# Editing a nanobody against a RelE/ParE family toxin

The target was a bacterial RelE/ParE family toxin from a type II toxin-antitoxin system.

Target sequence: MDAEPPKLQARFYRTARGNEPVREWLKSFPKKDKKRIGEDISTIQFGWPVGYPTCRPLAHGIWEARTHLDDVIAQVYFFVAGDTMYLLHGIIKKTQETPKAAIDLARSRKQEIESELAKLRKRLGDKA

Starting nanobody sequence: EVQLVESGGGLVQAGGSLRLSCVASGIDDDGFWLAWYRQPPGNERDWVATIFDERTYYADSVKGRFTVSRDNAKNTLYLQMNSLEPEDTATYYCWDWLDDIWGQGTLVTVSS

Folding the sequences together gives this model.
């Protein structure tokens, strides 16, 4: 079966200063773990929508992707707008950060991105 | 640190073949998330093909004609282009998604 083009582009949340926390988080893993997390992201990109067990929806349009690593679970929070999935936050289940705090951060970052998208849409609409 | 250098572009007649290379340096992921894009003259960059570990994906416009592959020993990504058409004329770029690094591009011109 020939592959189709990706259904989603994958982009990283970017702070106002230009830092990309999720990209740096992902780069911090050993090669084997980066590969496993990347496989799940690729599955989402090319197969969206994707449900259990890889993804589950949360409140406020946030999705959680889970990757089983040898000793821990990596969780990546994202949302989808248009044909883009935005990677908002990543955690290790074995850490002290609670799911609520991680979800709140992801929600805040989603709101930032939505604000930027709305500004872009207005600029393009004003030009049209 | 991460650098991508494309080569292999040139002028080729329609129906011909060409193989592009993208040599990666500074990548410790063996070019895990690499893609080929192309930019036709006066147009936006279009996705061509992706290699993701052992998985390969192709745009509909190039399926059956183009093959992406990787030689980990040489840290090199290849794009084999067969049955070239004038519509394939573009500057071809390789891209590392994780590091957000593009190569300089290599020009492919397909004459009729």
């Amino acid at each position: 079966m020939d592959a189709e083009p990706p259904k989603l582009q994958a982009r990283f949340y970017r702070t106002a200063r230009g830092n990309e926390p999720v990209r740096e988080w992902l780069k911090s893993f050993p090669k084997k773990d980066k590969k496993r997390i990347g496989e799940d992201i690729s599955t989402i990109q090319f197969g969206w929508p994707v449900g259990y067990p890889t993804c589950r929806p949360l409140a406020h349009g946030i999705w959680e992707a889970r990757t089983h690593l040898d000793d821990v679970i990596a969780q990546v929070y994202f949302f989808v707008a248009g044909d883009t999935m935005y990677l908002l936050h990543g955690i290790i289940k074995k850490t002290q950060e609670t799911p609520k705090a991680a979800i709140d951060l992801a929600r805040s970052r989603k709101q930032e991105i939505e604000s930027e998208l709305a500004k872009l849409r207005k600029r393009l609409g004003d030009k049209a | 640190e991460v650098q991508l250098v494309e080569s292999g572009g040139g002028l080729v007649q329609a129906g011909g073949s060409l193989r592009l290379s993208c040599v990666a340096s500074g990548i410790d992921d063996d070019g895990f998330w690499l893609a080929w894009y192309r930019q036709p003259p006066g147009n936006e960059r279009d996705w061509v093909a992706t290699i993701f570990d052992e998985r390969t994906y192709y745009a509909d416009s190039v399926k059956g004609r183009f093959t992406v592959s990787r030689d980990n020993a040489k840290n090199t990504l290849y794009l084999q282009m067969n049955s070239l058409e004038p519509e394939d004329t573009a500057t071809y770029y390789c891209w590392d998604w994780l590091d957000d690094i593009w190569g300089q591009g290599t020009l492919v011109t397909v004459s009729s």

All structures and binding effects described here were computed, and none was measured experimentally.

## Design 1: Y57S

Engineered into the starting nanobody, Y57S was predicted to loosen binding. Tyr57, in the binder's CDR2, had rested against the target's Phe46. The serine variant could not be placed reliably, but so short a side chain would probably struggle to reach that ring. The starting design remained the current lead.

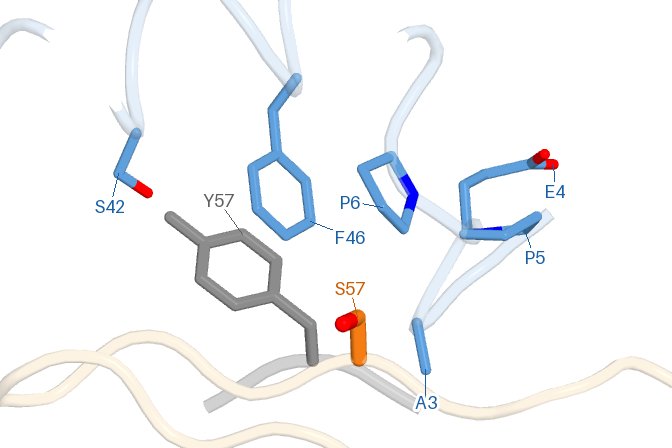
Y57S near target Ser42 and Phe46, with the old side chain in gray, the new one in orange and target residues in blue. Only one of the repeated predictions is pictured each time, with dashes for its possible hydrogen bonds; only those that persist from model to model count as bonds in the text.

## Design 2: Y57Q

After Y57Q, the binder showed roughly the same predicted affinity as the current lead. Glutamine kept the contact with target Phe46, suggesting that reach mattered more than aromaticity. Elsewhere, binder Trp33 met target Ser42 and binder Arg55 hydrogen-bonded to target Thr43, while binder Phe32 left target Lys35. The edit was not kept.

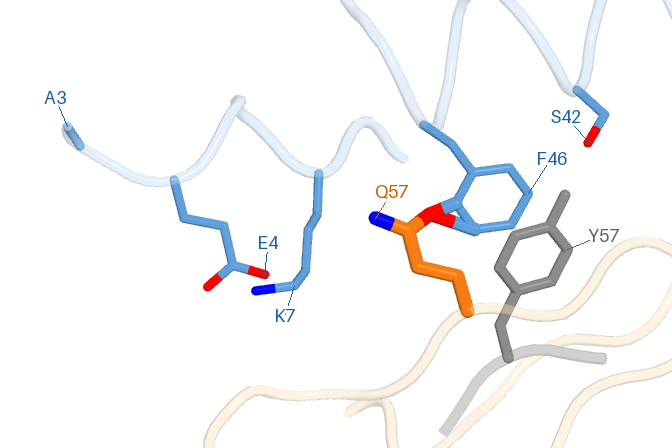
Y57Q with target residues including Lys7, Ser42 and Phe46.

## Design 3: L98Y

The L98Y edit compromised modelled affinity and was dropped. In the binder's CDR3, Leu98 had lain against target Leu26 and Lys27, with its backbone hydrogen-bonded to target Arg23. No dependable structure emerged for the variant. A rigid, polar-tipped ring may have fitted this helical surface less comfortably than leucine.

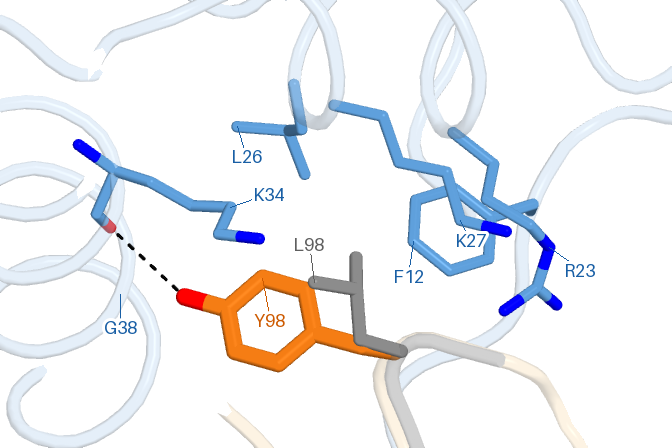
L98Y with target residues including Arg23, Leu26 and Lys27.

## Design 4: W97D

Introduced into the current lead, W97D weakened predicted binding and was discarded. Trp97 of CDR3 had occupied a hydrophobic patch formed by target Ala10, Phe12, Leu26, Ile41 and Leu87. It also hydrogen-bonded to the backbone of Ala10 and, through its own backbone, to target Arg23. The variant's placement was uncertain, but stripping water from a carboxylate among such nonpolar neighbours would likely be costly.

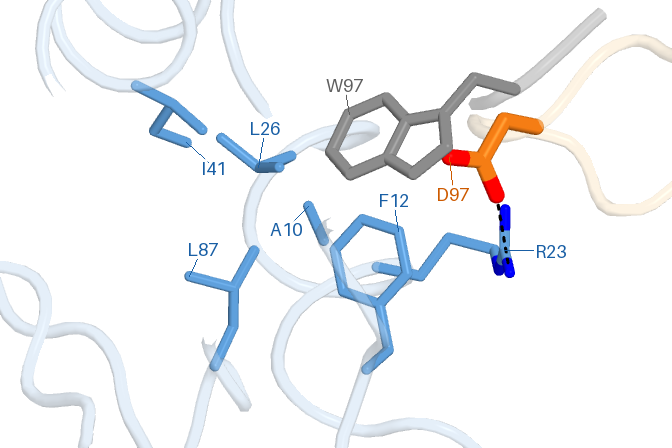
W97D among target Ala10, Phe12, Arg23, Leu26, Ile41 and Leu87.

## Design 5: D53Q

With D53Q, the binder lost computed affinity relative to the current lead. Asp53 in CDR2 had sat against target Lys35 and formed a salt bridge with it. A neutral amide cannot replace that charge pairing, which plausibly explained the loss, although the new contacts could not be established. Aspartate stayed.

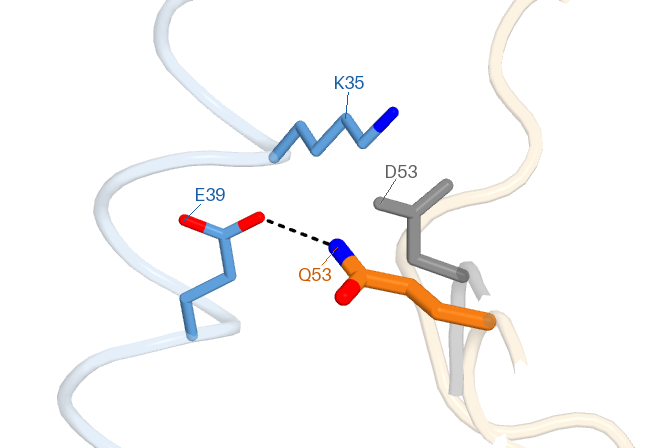
D53Q beside target Lys35 and Glu39.

## Design 6: T56N

The T56N edit reduced predicted affinity and was set aside. Thr56, in the binder's CDR2, had no persistent contact with the target, and the variant gave no trustworthy binding geometry. The contacts did not explain this result.

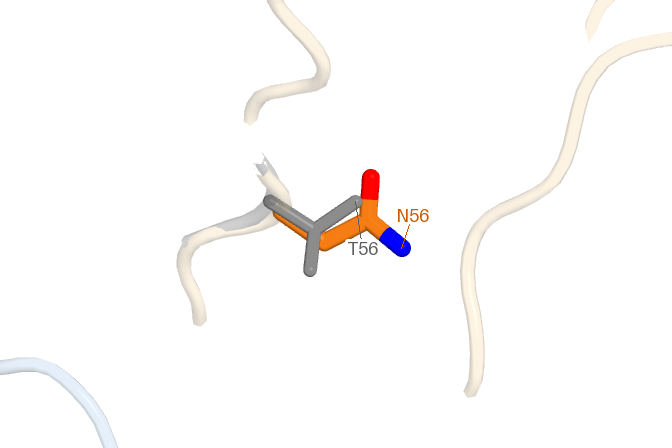
T56N, with no target residue close enough to be drawn.

## Design 7: F32G

Built into the current lead, F32G loosened modelled binding. Phe32 in CDR1 had leaned on target Lys35, whose long hydrocarbon stem can support an aromatic ring. Glycine removed the ring and may also have made the loop more flexible, though the variant was too poorly defined to tell. Phenylalanine was retained.

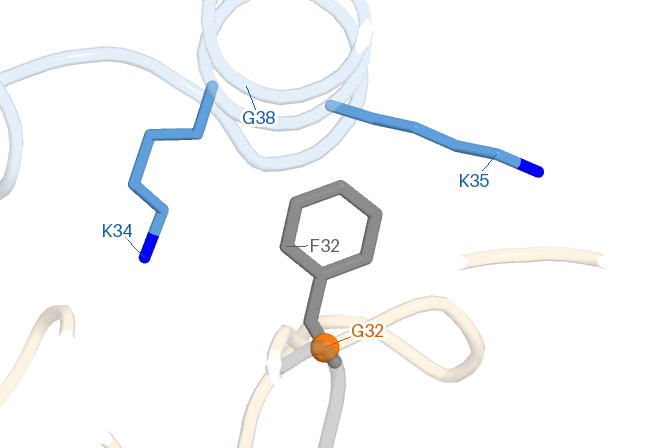
F32G near target Lys34, Lys35 and Gly38.

## Design 8: Y57N

After Y57N, predicted affinity fell below that of the current lead, and the edit was rejected. Whether anything survived of binder Tyr57's contact with target Phe46 was unclear, since the complex could not be modelled with confidence. Asparagine carries the same amide as the tolerated glutamine but is one methylene shorter. Together with the serine result, this again pointed to a need for reach.

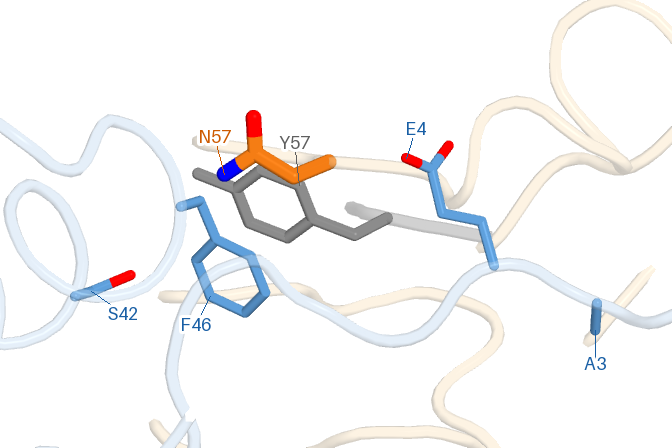
Y57N with target Ala3, Glu4, Ser42 and Phe46.

## Design 9: D29T

The D29T edit cost the binder computed affinity and was not adopted. Asp29 in CDR1 had touched target Lys34 and formed a salt bridge with it. The variant had no well-defined docking, but removing a negative charge beside this lysine-rich helix was a likely cause.

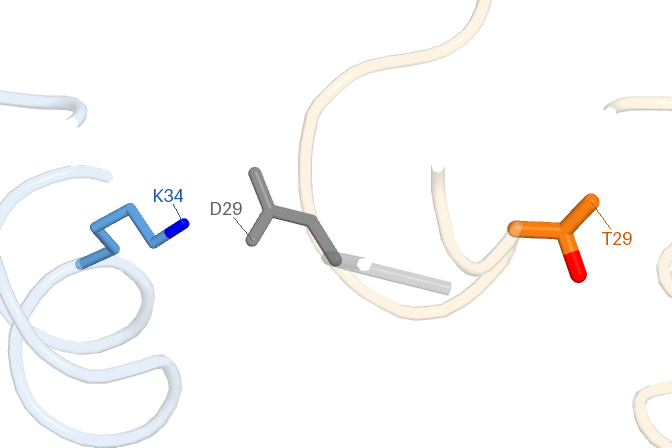
D29T near target Lys34, with the variant laid onto the earlier design's pose.

## Design 10: L98D

Placed in the current lead, L98D was predicted to weaken binding. Binder Leu98 had offered a nonpolar surface to target Leu26 and Lys27. Aspartate might in principle have paired with the lysine, but no reliable model showed it doing so. With tyrosine also disfavored, the site seemed to prefer a medium-sized aliphatic side chain, and leucine stayed.

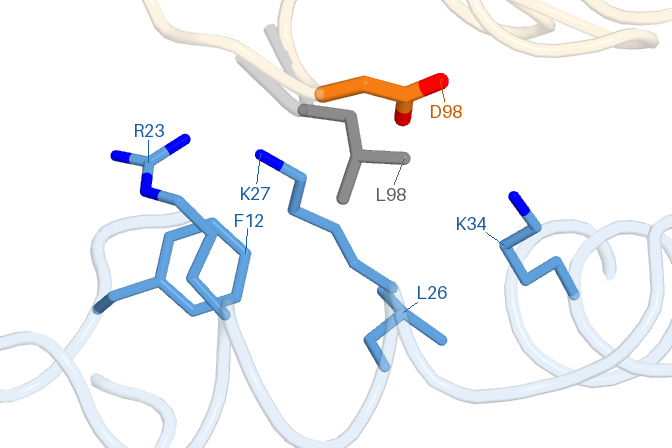
L98D near target Arg23, Leu26 and Lys27, with the variant superimposed on the earlier design's pose.

## Design 11: R55S

Following R55S, the binder showed lower modelled affinity than the current lead, which stayed unchanged. Arg55 in CDR2 had only grazed target Glu39 and Thr43, and the serine variant could not be positioned with any certainty. Such faint contacts offered little explanation for the loss.

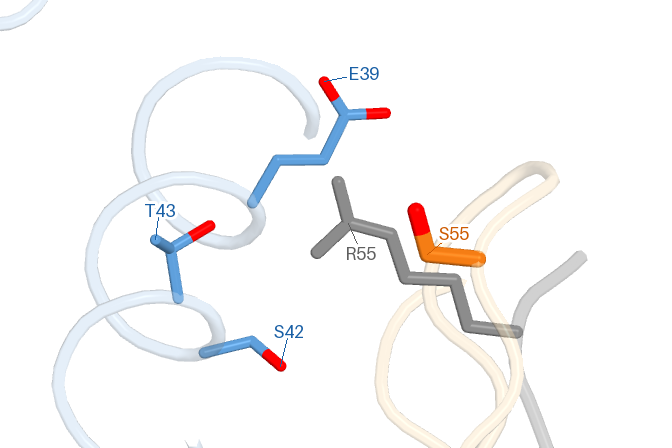
R55S near target Glu39, Ser42 and Thr43.

## Design 12: W97V

The W97V edit greatly boosted predicted affinity, and this design became the current lead. Binder Val97 kept only the backbone hydrogen bond to target Arg23, giving up the tryptophan's hydrophobic contacts and its bond to target Ala10.

The nanobody also shifted on the target. Binder Trp47 left target Pro5, binder Asp53 no longer pressed against target Lys35, and binder Leu98 lost its backbone bond to Arg23. Binder Asp100 came close to the similarly charged target Glu20. These changes did not account for the gain. One possibility is that the bulky indole had held the nanobody in a less favorable orientation, which valine relaxed without introducing the charge that aspartate had.

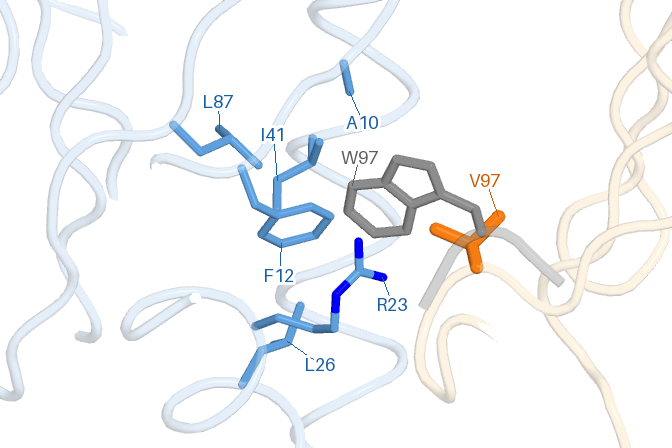
W97V with target Ala10, Phe12, Arg23, Leu26, Ile41 and Leu87.

## Design 13: W33Y, F52V and D99N

Engineered together into the current lead, W33Y, F52V and D99N sharply loosened predicted binding. In CDR1, Trp33 had covered target Gly38 and Ile41. In CDR2, Phe52 had lain along target Lys35, Gly38 and Glu39, and in CDR3, Asp99 had formed a salt bridge with target Lys27. With every binding loop altered and no credible structure to inspect, the loss could not be assigned to any one edit. The combination was dropped.

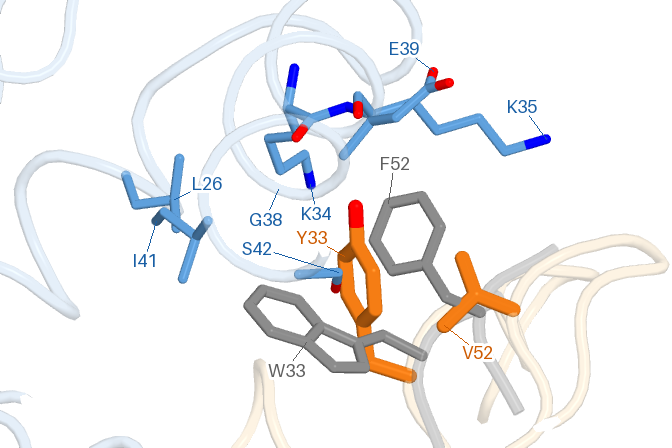
W33Y and F52V near target Lys35, Gly38, Glu39 and Ile41, with the variant overlaid on the earlier design's pose.

## Design 14: T50I, F52L and V97T

After T50I, F52L and V97T, the binder showed a large loss in computed affinity, and none of them was kept. Thr50 in CDR2 had contacted target Phe46, binder Phe52 had covered the target helix around Gly38, and binder Val97 had bonded through its backbone to target Arg23. The edits respectively added bulk, removed a ring and introduced a hydroxyl. The resulting arrangement was uncertain, and their effects could not be separated.

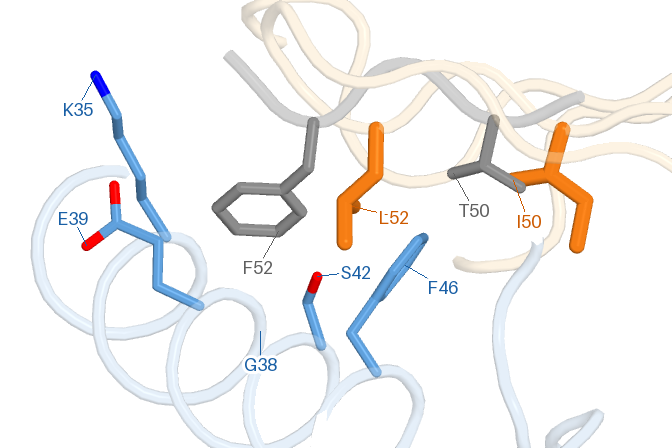
F52L and T50I with target Lys35, Gly38, Glu39, Ser42 and Phe46.

## Design 15: F52V

On its own, the F52V edit raised predicted affinity and joined W97V in the current lead. Where the binder's phenylalanine had touched target Lys35, Gly38 and Glu39, valine sat against Glu39 and Ser42. Binder Asp53 settled back against Lys35, although it also approached the negative charge of Glu39. Binder Arg55 exchanged a salt bridge with Glu39 for a hydrogen bond to target Thr43.

The smaller side chain may have let CDR2 seat better along the helix. The result also suggested that the loss in design 13 came from the accompanying edits or from the combination.

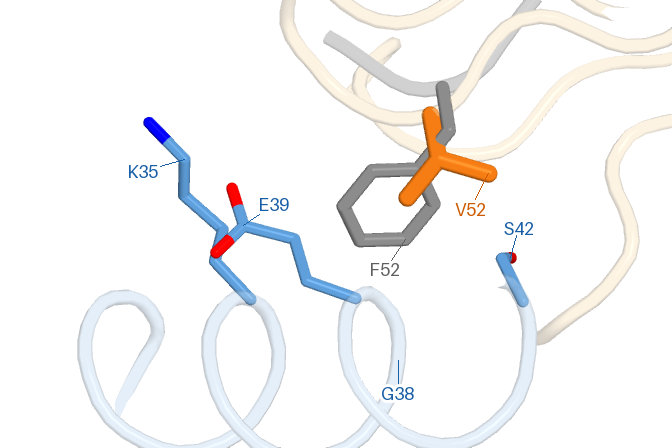
F52V beside target Lys35, Gly38, Glu39 and Ser42.

## Design 16: L34M, R55I and Y57R

Added to the current lead, L34M, R55I and Y57R greatly weakened modelled binding and were discarded. Binder position 34, in CDR1, made no lasting target contact as either leucine or methionine. Binder Ile55 lost the arginine's hydrogen bond to target Thr43 and merely brushed target Glu39. Binder Tyr57 had rested on target Ser42 and Phe46, and Arg57 still reached Phe46 while hydrogen-bonding to Ser42.

The framework also disengaged from target Lys7, losing the contact from binder Trp47 and the salt bridge from binder Asp60, along with a potentially repulsive approach by binder Lys63. That disengagement may have contributed, but no single edit could be blamed.

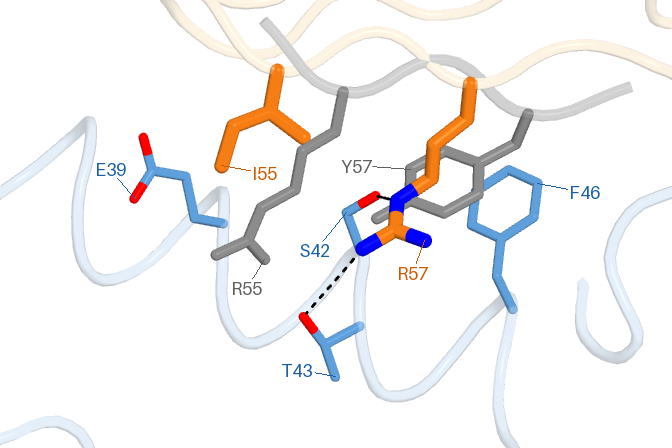
Y57R and R55I with target Glu39, Ser42, Thr43 and Phe46.

## Design 17: R55L, D99N and D100N

With R55L, D99N and D100N, the binder gained predicted affinity over the current lead, and all three were carried forward. Binder Leu55 gave up the hydrogen bond to target Thr43 and lay against target Glu39. In CDR3, Asn99 replaced the salt bridge to target Lys27 with a hydrogen bond, and Asp30 of CDR1 gained contact with that same lysine. Binder Asn100 stayed against target Arg23, losing the salt bridge to it but also ending the like-charge encounter with target Glu20.

Relief of that repulsion, with the neutral amides still touching their partners, may have outweighed the lost ion pairs. The leucine could equally have helped, since none of these edits was tested alone.

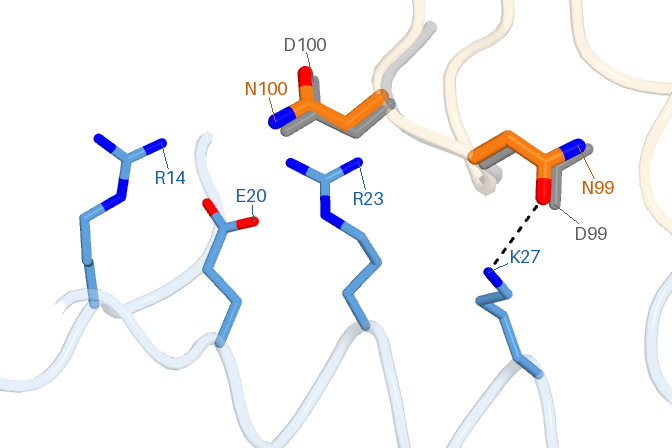
D100N and D99N with target Arg14, Glu20, Arg23 and Lys27.

## Design 18: W33Y

The W33Y edit severely compromised predicted affinity and was rejected. Binder Trp33 had lain across target Gly38 and Ile41. Tyrosine kept Gly38, touched target Ser42 and hydrogen-bonded to target Gln45, but it no longer reached Ile41. Binder Val52 also lost a contact it had by then made with Gly38.

Glycine leaves an open patch on a helix, which the broad indole probably covered better, and the new hydrogen bond apparently did not compensate. This made W33Y a plausible contributor to the loss in design 13 as well.

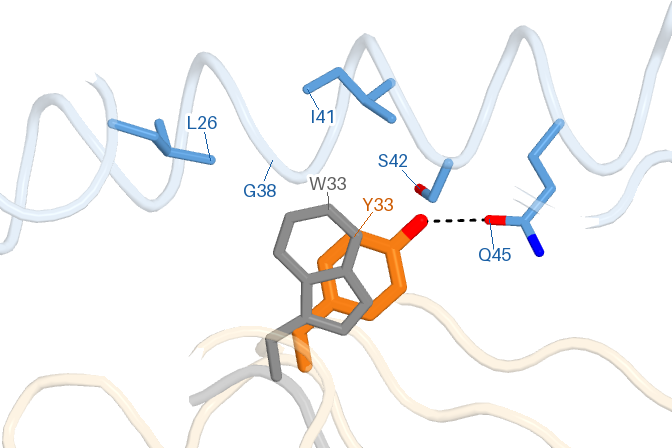
W33Y with target Leu26, Gly38, Ile41, Ser42 and Gln45.

## The final design and what the target favored

The best design overall was design 17, carrying F52V, R55L, W97V, D99N and D100N. It was predicted to bind far better than the starting nanobody, and its interface was modelled with confidence.

Final nanobody sequence: EVQLVESGGGLVQAGGSLRLSCVASGIDDDGFWLAWYRQPPGNERDWVATIVDELTYYADSVKGRFTVSRDNAKNTLYLQMNSLEPEDTATYYCWDVLNNIWGQGTLVTVSS

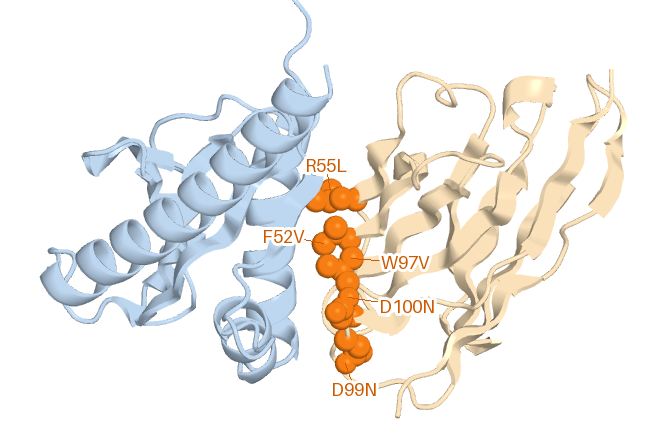
The whole final complex, with the target in pale blue, the binder in pale orange and the side chains that differ from the start as orange spheres.

The predictions favored a binder that covered the target helix from Lys35 to Phe46 with side chains of well-matched size. This meant tryptophan at binder position 33 over target Gly38 and Ile41, phenylalanine at 32 against target Lys34 and Lys35, and a compact valine at 52 beside target Gly38, Glu39 and Ser42. Binder position 57 appeared to need enough length to reach target Phe46, which tyrosine and glutamine both supplied.

In CDR3, the models preferred a small nonpolar valine at 97, its backbone bonded to target Arg23, and leucine at 98 against target Leu26. The preference for charge was local. Aspartate was favored at binder positions 29 and 53, near the target's Lys31, Lys34 and Lys35, whereas neutral Leu55, Asn99 and Asn100 were favored as a set. The binder's framework also took part, with Tyr37 meeting target Gln9 and with Trp47 and Asp60 meeting target Lys7, though these positions were never edited.

The predictions argued against short side chains at binder position 57, aspartate at 97 or 98, tyrosine at 33 or 98, and glycine at 32. For less clear reasons, they also disfavored serine at 55 and asparagine at 56. Aromatic bulk was favored only in particular places: it was worth keeping at 32 and 33, while valine did better at 52 and 97.